# Side-chain swaps in a nanobody against a bacterial GIY-YIG domain protein

The surface this nanobody covered on its target, a bacterial GIY-YIG domain-containing protein, lay where a set of strands met a helical stretch near the C-terminus. Isoleucine, leucine and tyrosine side chains formed a hydrophobic patch there, bordered by charged and polar groups. All structures and outcomes here were computed predictions, and none was tested experimentally.

Target sequence: MEGKFFVYILQSESDGTYYVGYSGNPEKRLLIHNSSVDSWSSRKKPWRIIYKEEFTNRSDAIIREKEIKRQKSRKFIEKLILSIGDVV

Starting nanobody (118 residues): QVQLVESGGGLVQPGGSLRLSCAASGFTLDNYLMTWVRQAPGKGPEWIAVIFGDVVKPRTDSTKGRFTISRDNAKNTLYLQMTSLKPEDTALYYCAKLNYLTWELDYRGPGTQVTVSS

Here is the predicted structure of the unmutated complex.
Amino acid sequence: MEGKFFVYILQSESDGTYYVGYSGNPEKRLLIHNSSVDSWSSRKKPWRIIYKEEFTNRSDAIIREKEIKRQKSRKFIEKLILSIGDVV
Amino acid sequence: QVQLVESGGGLVQPGGSLRLSCAASGFTLDNYLMTWVRQAPGKGPEWIAVIFGDVVKPRTDSTKGRFTISRDNAKNTLYLQMTSLKPEDTALYYCAKLNYLTWELDYRGPGTQVTVSS
């Protein structure tokens, strides 16, 4: 029915590490990452959302998430973020 | 406390060069979308280029190839190298930190005036 799915990217404010994920609610996922106390992500908090891409179906979001992760490239993510300004 | 302070502006003849500096304090430039913007009297703001990490994206065709944005992480300072200056480059130049999601200005400096005139 209504299935909004997001590919999102977080950046660690402490060391600049990127995290790529997929969720129906990226803001809720951000809160979880920033409230964690015993994980890899807790060593790098605080995190902030630097990218969101909306999809109307789950499989397209999963494909996009895997595409971004497969690049394994900070420069790819940096170019992706800079491309947002073409729309605004 | 976050501050951005520009310097290096002044009066320059057509064809000349200037390097503008933007000293940042209270945050690390390297982690943020940063830009140089210029505004001439009676005109809207004009985005010159944006830098994020190691990637630069020019935004204004008329300055592309003549103006280069760069960053010195050790000094936490953003630069705008300007060459082949023209009278139409006369403007207030300021640096700004952009919001990742909205691309609105989060912070900007007071700016430095560049005047290109014979």
């Amino acid at each position: 029915m209504e299935g909004k799915f997001f590919v999102y990217i977080l950046q660690s404010e402490s060391d600049g590490t990127y995290y790529v994920g997929y969720s129906g609610n990226p803001e809720k996922r951000l809160l979880i990452h920033n409230s964690s106390v015993d994980s890899w992500s807790s060593r790098k908090k605080p995190w902030r959302i630097i990218y969101k891409e909306e999809f109307t179906n789950r499989s397209d979001a999963i494909i996009r998430e895997k595409e971004i992760k497969r690049q394994k490239s900070r420069k790819f993510i940096e170019k992706l973020i800079l491309s947002i300004g073409d729309v605004v | 406390q976050v501050q951005l302070v520009e310097s290096g502006g002044g009066l320059v003849q057509p064809g000349g060069s200037l390097r503008l500096s933007c000293a940042a304090s209270g945050f690390t430039l390297d982690n943020y979308l940063m830009t140089w913007v210029r505004q001439a009297p009676g005109k809207g703001p004009e985005w010159i280029a944006v830098i994020f990490g190691d990637v630069v994206k020019p935004r204004t065709d008329s300055t592309k190839g003549r103006f280069t944005i760069s960053r010195d992480n050790a000094k936490n300072t953003l630069y705008l190298q300007m060459t082949s200056l023209k009278p139409e480059d006369t403007a207030l130049y300021y640096c700004a930190k952009l919001n990742y999601l909205t691309w609105e200005l989060d912070y900007r400096g007071p700016g430095t005036q560049v005047t290109v005139s014979s």

Numbering runs sequentially along each chain and follows no antibody scheme. At the start, the binder's CDR1 sat against target Arg48, CDR2 lay along the helical stretch, and CDR3 reached both strands and helix. Each design was built on the best one so far, called the parent, and compared with it.

## CDR3 and its CDR2 neighbours

Tyr100Phe, in CDR3, was predicted to be a strongly affinity-enhancing change. The tyrosine had hydrogen-bonded to target Gln11 and Arg48 while resting against Arg48, Ile50 and Ile81. Phenylalanine kept that packing without the hydrogen bonds, and the backbone of binder Asn31 bonded to target Gln11 instead. The hydroxyl may have cost more to bury than its bonds repaid. This design became the parent.

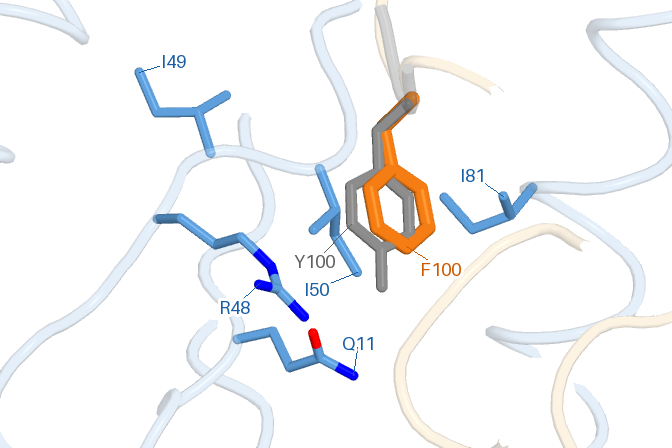
Tyr100Phe beside target Gln11, Arg48, Ile50 and Ile81, with the old side chain gray, the new one orange and target residues blue. Throughout, dashed lines are the polar contacts of just the one model drawn; the text goes by what most predictions agree on, which may be fewer bonds.

Carrying Thr102Ile/Trp103Thr, the binder was impaired in predicted binding. Position 102 went from grazing target Val88 to having no lasting contact. Trp103 had spread across target Leu82, Ile84, Gly85 and Val88, whereas threonine reached only Val88. Losing the broad indole surface was the likelier cause, although the swaps were not separated.

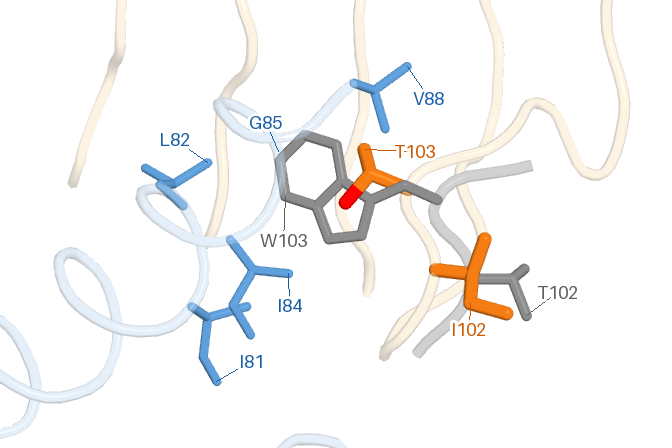
Thr102Ile/Trp103Thr near target Leu82, Ile84, Gly85 and Val88.

The binder was next altered by Lys57Asn/Phe100Ile, and its modelled grip stayed about as it was. In CDR2, Asn57 still touched target Leu82, while the salt bridge to target Asp86 passed to binder Arg59. Ile100 held target Ile50 and Ile81 but lost Arg48, and CDR1 gave up hydrogen bonds to Gln11 and Arg48. A new contact between binder Phe52 and target Ile50 may have helped compensate. Neither swap was kept.

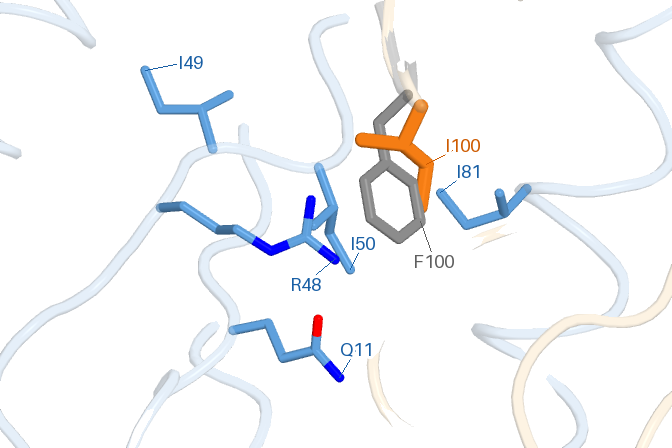
Phe100Ile among target Arg48, Ile50 and Ile81.

For Phe52Tyr/Leu101Phe, computed affinity was similar to the parent's. Tyr52 preserved the CDR2 ring's contacts with target Tyr18, Glu78, Ile81 and Leu82, adding hydrogen bonds to Gln11 and Tyr18. Phe101 extended the leucine's reach along target Ile49, Ile50 and Tyr51 to Lys52. Binder Asn31 lost its bond to target Gln11, however, and the extra contacts brought no net gain, so the parent stayed.

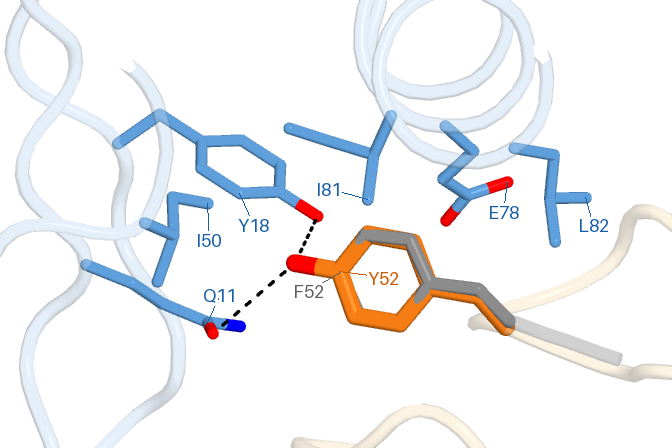
Phe52Tyr with target Gln11, Tyr18, Glu78, Ile81 and Leu82.

Gly53Tyr gave no real departure from the parent in predicted affinity. Where glycine had only brushed target Glu78, tyrosine leaned on it and hydrogen-bonded to target Gln11 and Arg74. Binder Asp54 traded its backbone bond to target Glu78 for a salt bridge with Lys75, and binder Phe52 left target Tyr18. Gains and losses apparently cancelled, and the glycine remained.

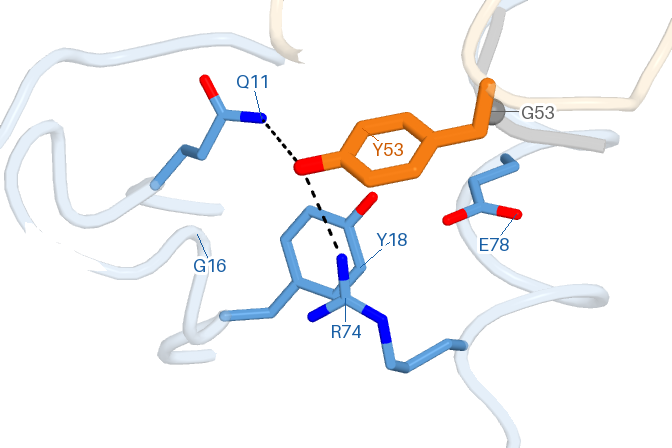
Gly53Tyr near target Gln11, Tyr18, Arg74 and Glu78.

## The strands around target Gln11 and Arg48

Phe100Gln weakened predicted affinity for the target. Glutamine retained target Ile50 but lost the ring's contacts with Arg48 and Ile81. The hydrogen bonds from binder Asn31 to target Gln11 and from binder Tyr32 to target Arg48 disappeared too. A polar amide was probably a poor partner for the target's isoleucines.

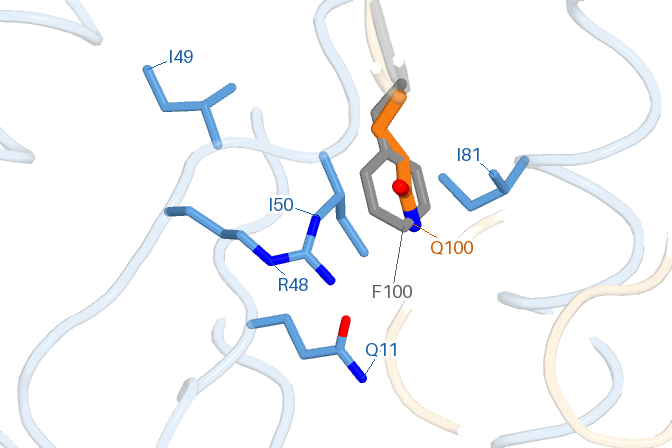
Phe100Gln beside target Gln11, Arg48, Ile50 and Ile81.

Asn31Leu, in CDR1, was modelled as an affinity-enhancing change. This position's hydrogen bonds to target Gln11 and Arg48 came from the backbone and survived the swap, while leucine added side-chain contact with Gln11. It plausibly covered more surface without the cost of stripping water from an amide. Leu31 joined Phe100 in the parent.

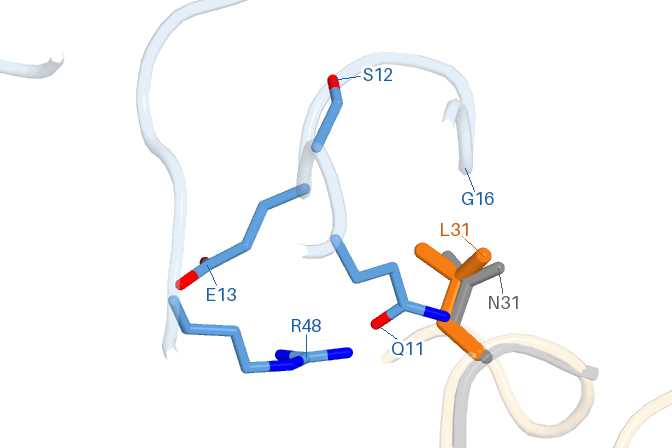
Asn31Leu near target Gln11, Ser12, Glu13 and Arg48.

With Phe100Asn, the binder was expected to bind less well than this new parent. Like glutamine, asparagine touched only target Ile50, and the same CDR1 hydrogen bonds to Gln11 and Arg48 were lost. Binder Leu33 picked up target Leu82, but the short polar side chain at position 100 seemed unable to bridge strand and helix as the ring had.

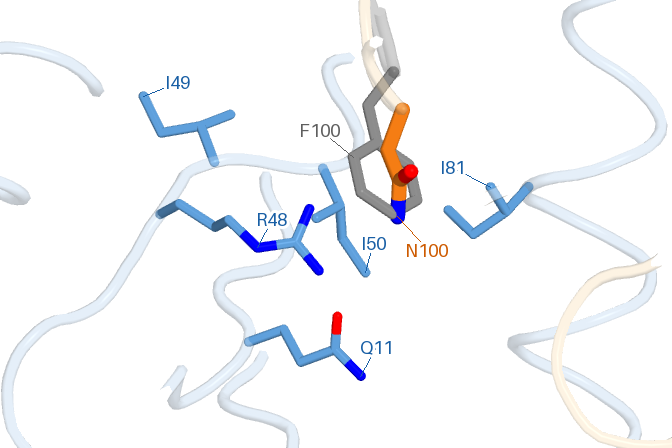
Phe100Asn among target Gln11, Arg48, Ile50 and Ile81.

## CDR2 along the helix

Arg59His left the binder's predicted grip much as it was. Arginine had hydrogen-bonded to the backbone of target Gly85; histidine instead lay against target Val87, as did binder Trp47. Binder Lys57 exchanged its salt bridge with target Asp86 for bonds to the backbone of Leu82 and Gly85. This edge appeared to allow several comparable arrangements, and the swap was not carried forward.

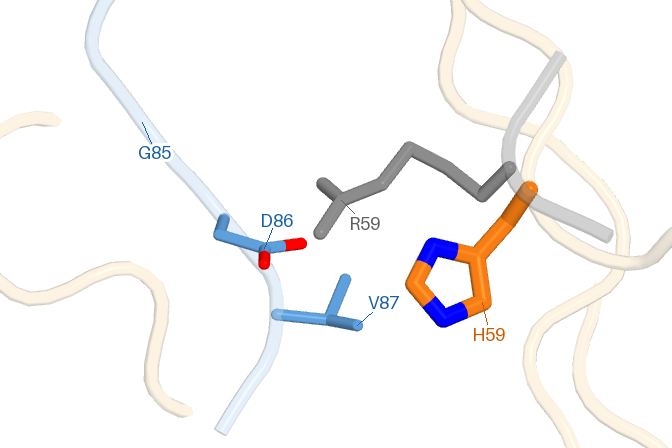
Arg59His beside target Gly85, Asp86 and Val87.

The Val50Tyr design had a computed affinity close to the parent's. Binder Val50 had rested on target Leu82, which the much larger tyrosine hardly met, and binder Leu33 lost touch with target Ile81. The added bulk bought no useful contact, and valine stayed.

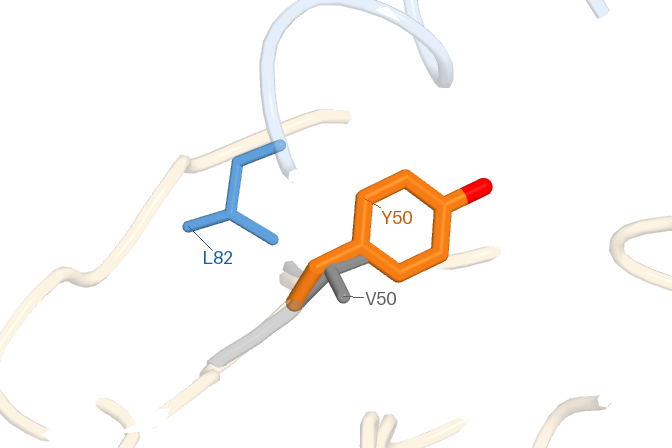
Val50Tyr next to target Leu82.

Leu33Met/Val55Tyr brought a decline from the parent in predicted affinity. Met33 kept the CDR1 contact with target Ile81. Tyr55 still met target Lys75, Glu78 and Lys79 but lost the valine's contact with Leu82, and binder Trp103 slipped off target Val88. Compact valine may have fitted the helix better, though either swap could have been responsible.

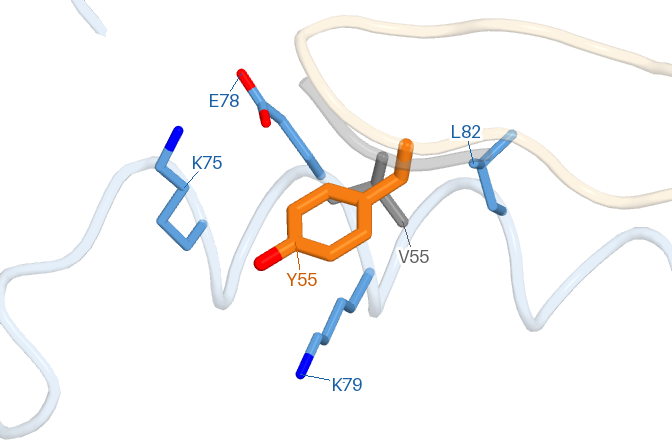
Val55Tyr against target Lys75, Glu78, Lys79 and Leu82.

Asp54Val left modelled affinity essentially as it was. Valine removed a negative charge close to target Glu78, kept the backbone hydrogen bond to that residue and added contact with target Lys75. Relieving a like-charge pairing often helps, but this one apparently cost little, and Asp54 was retained.

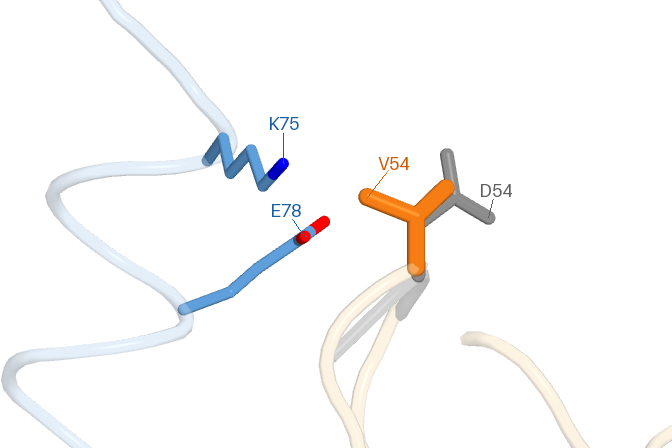
Asp54Val beside target Lys75 and Glu78.

Val50Thr/Arg59Lys was predicted to be affinity-neutral. Threonine, close to valine in shape, maintained the contact with target Leu82. Lysine lost the arginine's bond to target Gly85 and found no stable partner, again suggesting that this bond was dispensable. The parent was unchanged.

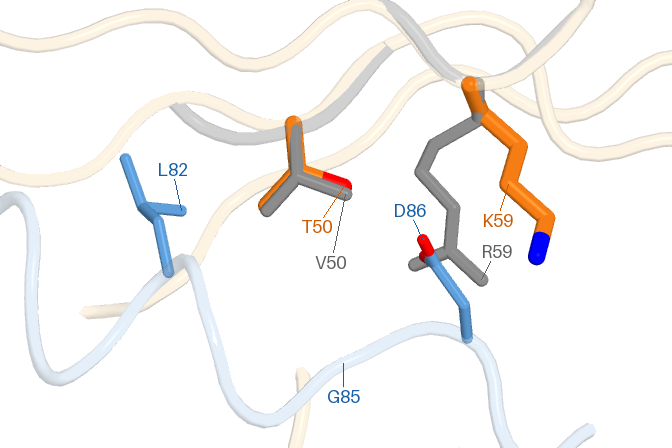
Val50Thr/Arg59Lys with target Leu82, Gly85 and Asp86.

## Between target Arg48 and Ile81

Carrying Phe100Leu, the binder was impaired in computed binding. Leucine reached target Ile50 but neither Arg48 nor Ile81, and CDR1 lost hydrogen bonds to Gln11 and Arg48. Hydrophobicity alone therefore seemed insufficient. Isoleucine had kept hold of target Ile81, which might explain its better showing, although it had come paired with Lys57Asn in an earlier parent.

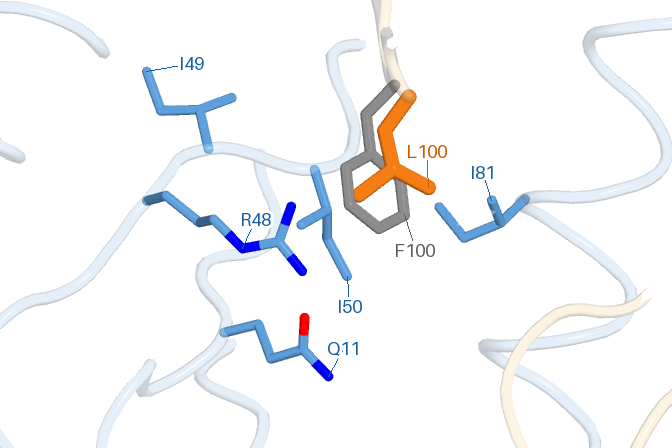
Phe100Leu among target Arg48, Ile50 and Ile81.

CDR1 was then altered by Tyr32Val/Leu33Gly, and the predicted grip loosened greatly. Tyr32 had both lain against and hydrogen-bonded to target Arg48, which valine scarcely reached. Glycine had no side chain to replace the leucine on target Ile81, and binder Lys97 ended up near the like-charged target Arg48. Shrinking both neighbours probably hollowed out this part of the interface.

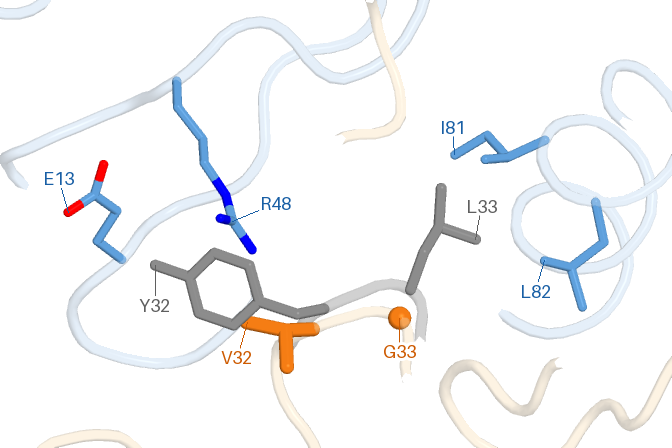
Tyr32Val/Leu33Gly near target Glu13, Arg48, Ile81 and Leu82.

For Tyr32Arg/Leu33Ile, predicted affinity was higher than the parent's. Arg32 stayed against target Arg48 but lost the hydrogen bond and brought like charges together, while Ile33 preserved the contact with target Ile81. These contacts did not explain the gain. Arginines can stack despite their charge, and isoleucine may have fitted more snugly, but neither swap was tested alone. Both entered the parent.

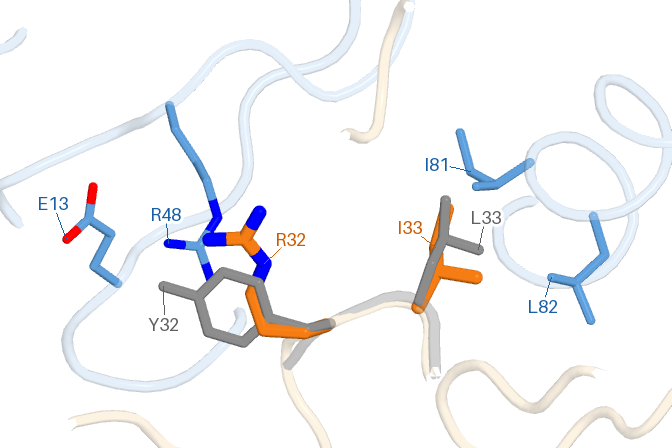
Tyr32Arg/Leu33Ile near target Glu13, Arg48, Ile81 and Leu82.

## The helix face around target Glu78 and Leu82

Val55Trp/Trp103Gln sharply weakened modelled affinity. Trp55 gained a hydrogen bond to the backbone of target Lys75 but lost Leu82. Gln103 bonded to the backbone of target Ile81 and kept Ile84, while giving up Leu82, Gly85 and Val88. The new polar bonds apparently could not replace the lost hydrophobic cover, echoing the earlier paired swaps at these positions.

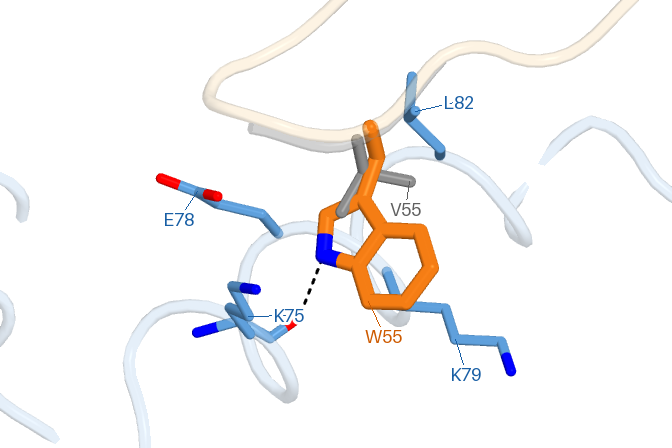
Val55Trp against target Lys75, Glu78, Lys79 and Leu82.

Phe52His was predicted to be a strongly affinity-reducing change. Histidine still touched target Glu78, Ile81 and Leu82, but hydrogen-bonded to Tyr18 instead of nestling against it. Binder Leu31 lost its bond to target Gln11, while binder Arg32 gained a salt bridge with target Glu13. Since tyrosine had been tolerated here alongside Leu101Phe, the smaller, more polar ring was the probable problem.

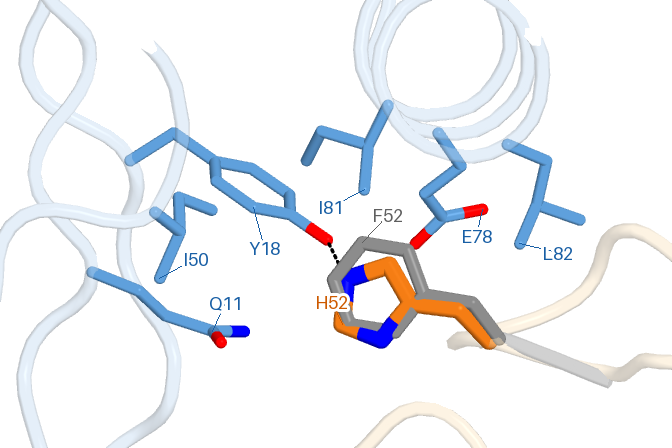
Phe52His with target Tyr18, Glu78, Ile81 and Leu82.

With Asp54Glu, the binder was about unchanged in expected binding. The backbone bond to target Glu78 persisted, and the longer side chain no longer held its charge close to that residue. As with valine, easing the repulsion made little difference, and the swap was not kept.

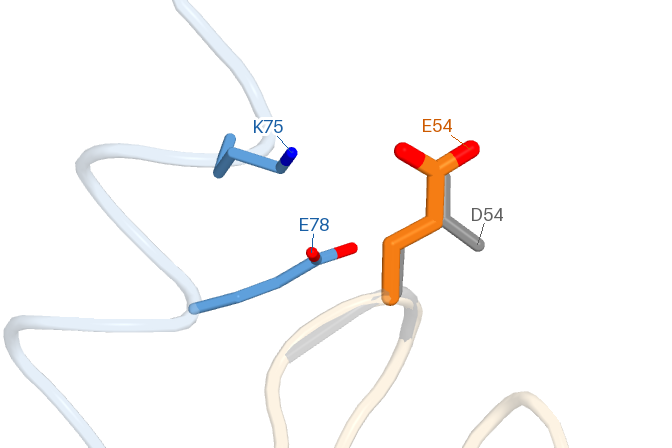
Asp54Glu beside target Lys75 and Glu78.

## The interface as a whole

The best design carried Asn31Leu/Tyr32Arg/Leu33Ile/Tyr100Phe. It was predicted to bind far better than the start, and its interface was modelled with confidence.

Final sequence: QVQLVESGGGLVQPGGSLRLSCAASGFTLDLRIMTWVRQAPGKGPEWIAVIFGDVVKPRTDSTKGRFTISRDNAKNTLYLQMTSLKPEDTALYYCAKLNFLTWELDYRGPGTQVTVSS

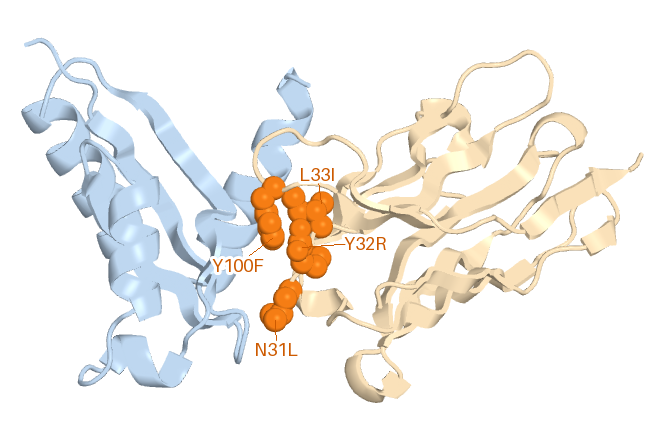
The whole final complex, with the target pale blue, the binder pale orange and side chains that differ from the start as orange spheres.

The predictions favored hydrophobic cover over target Tyr18, Ile50, Ile81 and Leu82, centred on phenylalanines at binder positions 52 and 100. Compact Val55 and broad Trp103 completed that cover, though the evidence for them came only from paired swaps. In CDR1, the preferred residues were leucine at 31, with its backbone bonded to target Gln11 and Arg48, and the Arg32/Ile33 pair against target Arg48 and Ile81. Binder positions 50, 53, 54 and 59 tolerated the swaps tried without benefiting.

The predictions argued against tyrosine, amides or leucine at binder position 100, histidine at 52, and trimming 32 and 33 together. Designs with a bulky aromatic at 55 or a smaller polar residue at 103 also fared poorly. Across this surface, predicted binding favored well-fitted nonpolar side chains over extra hydrogen bonds.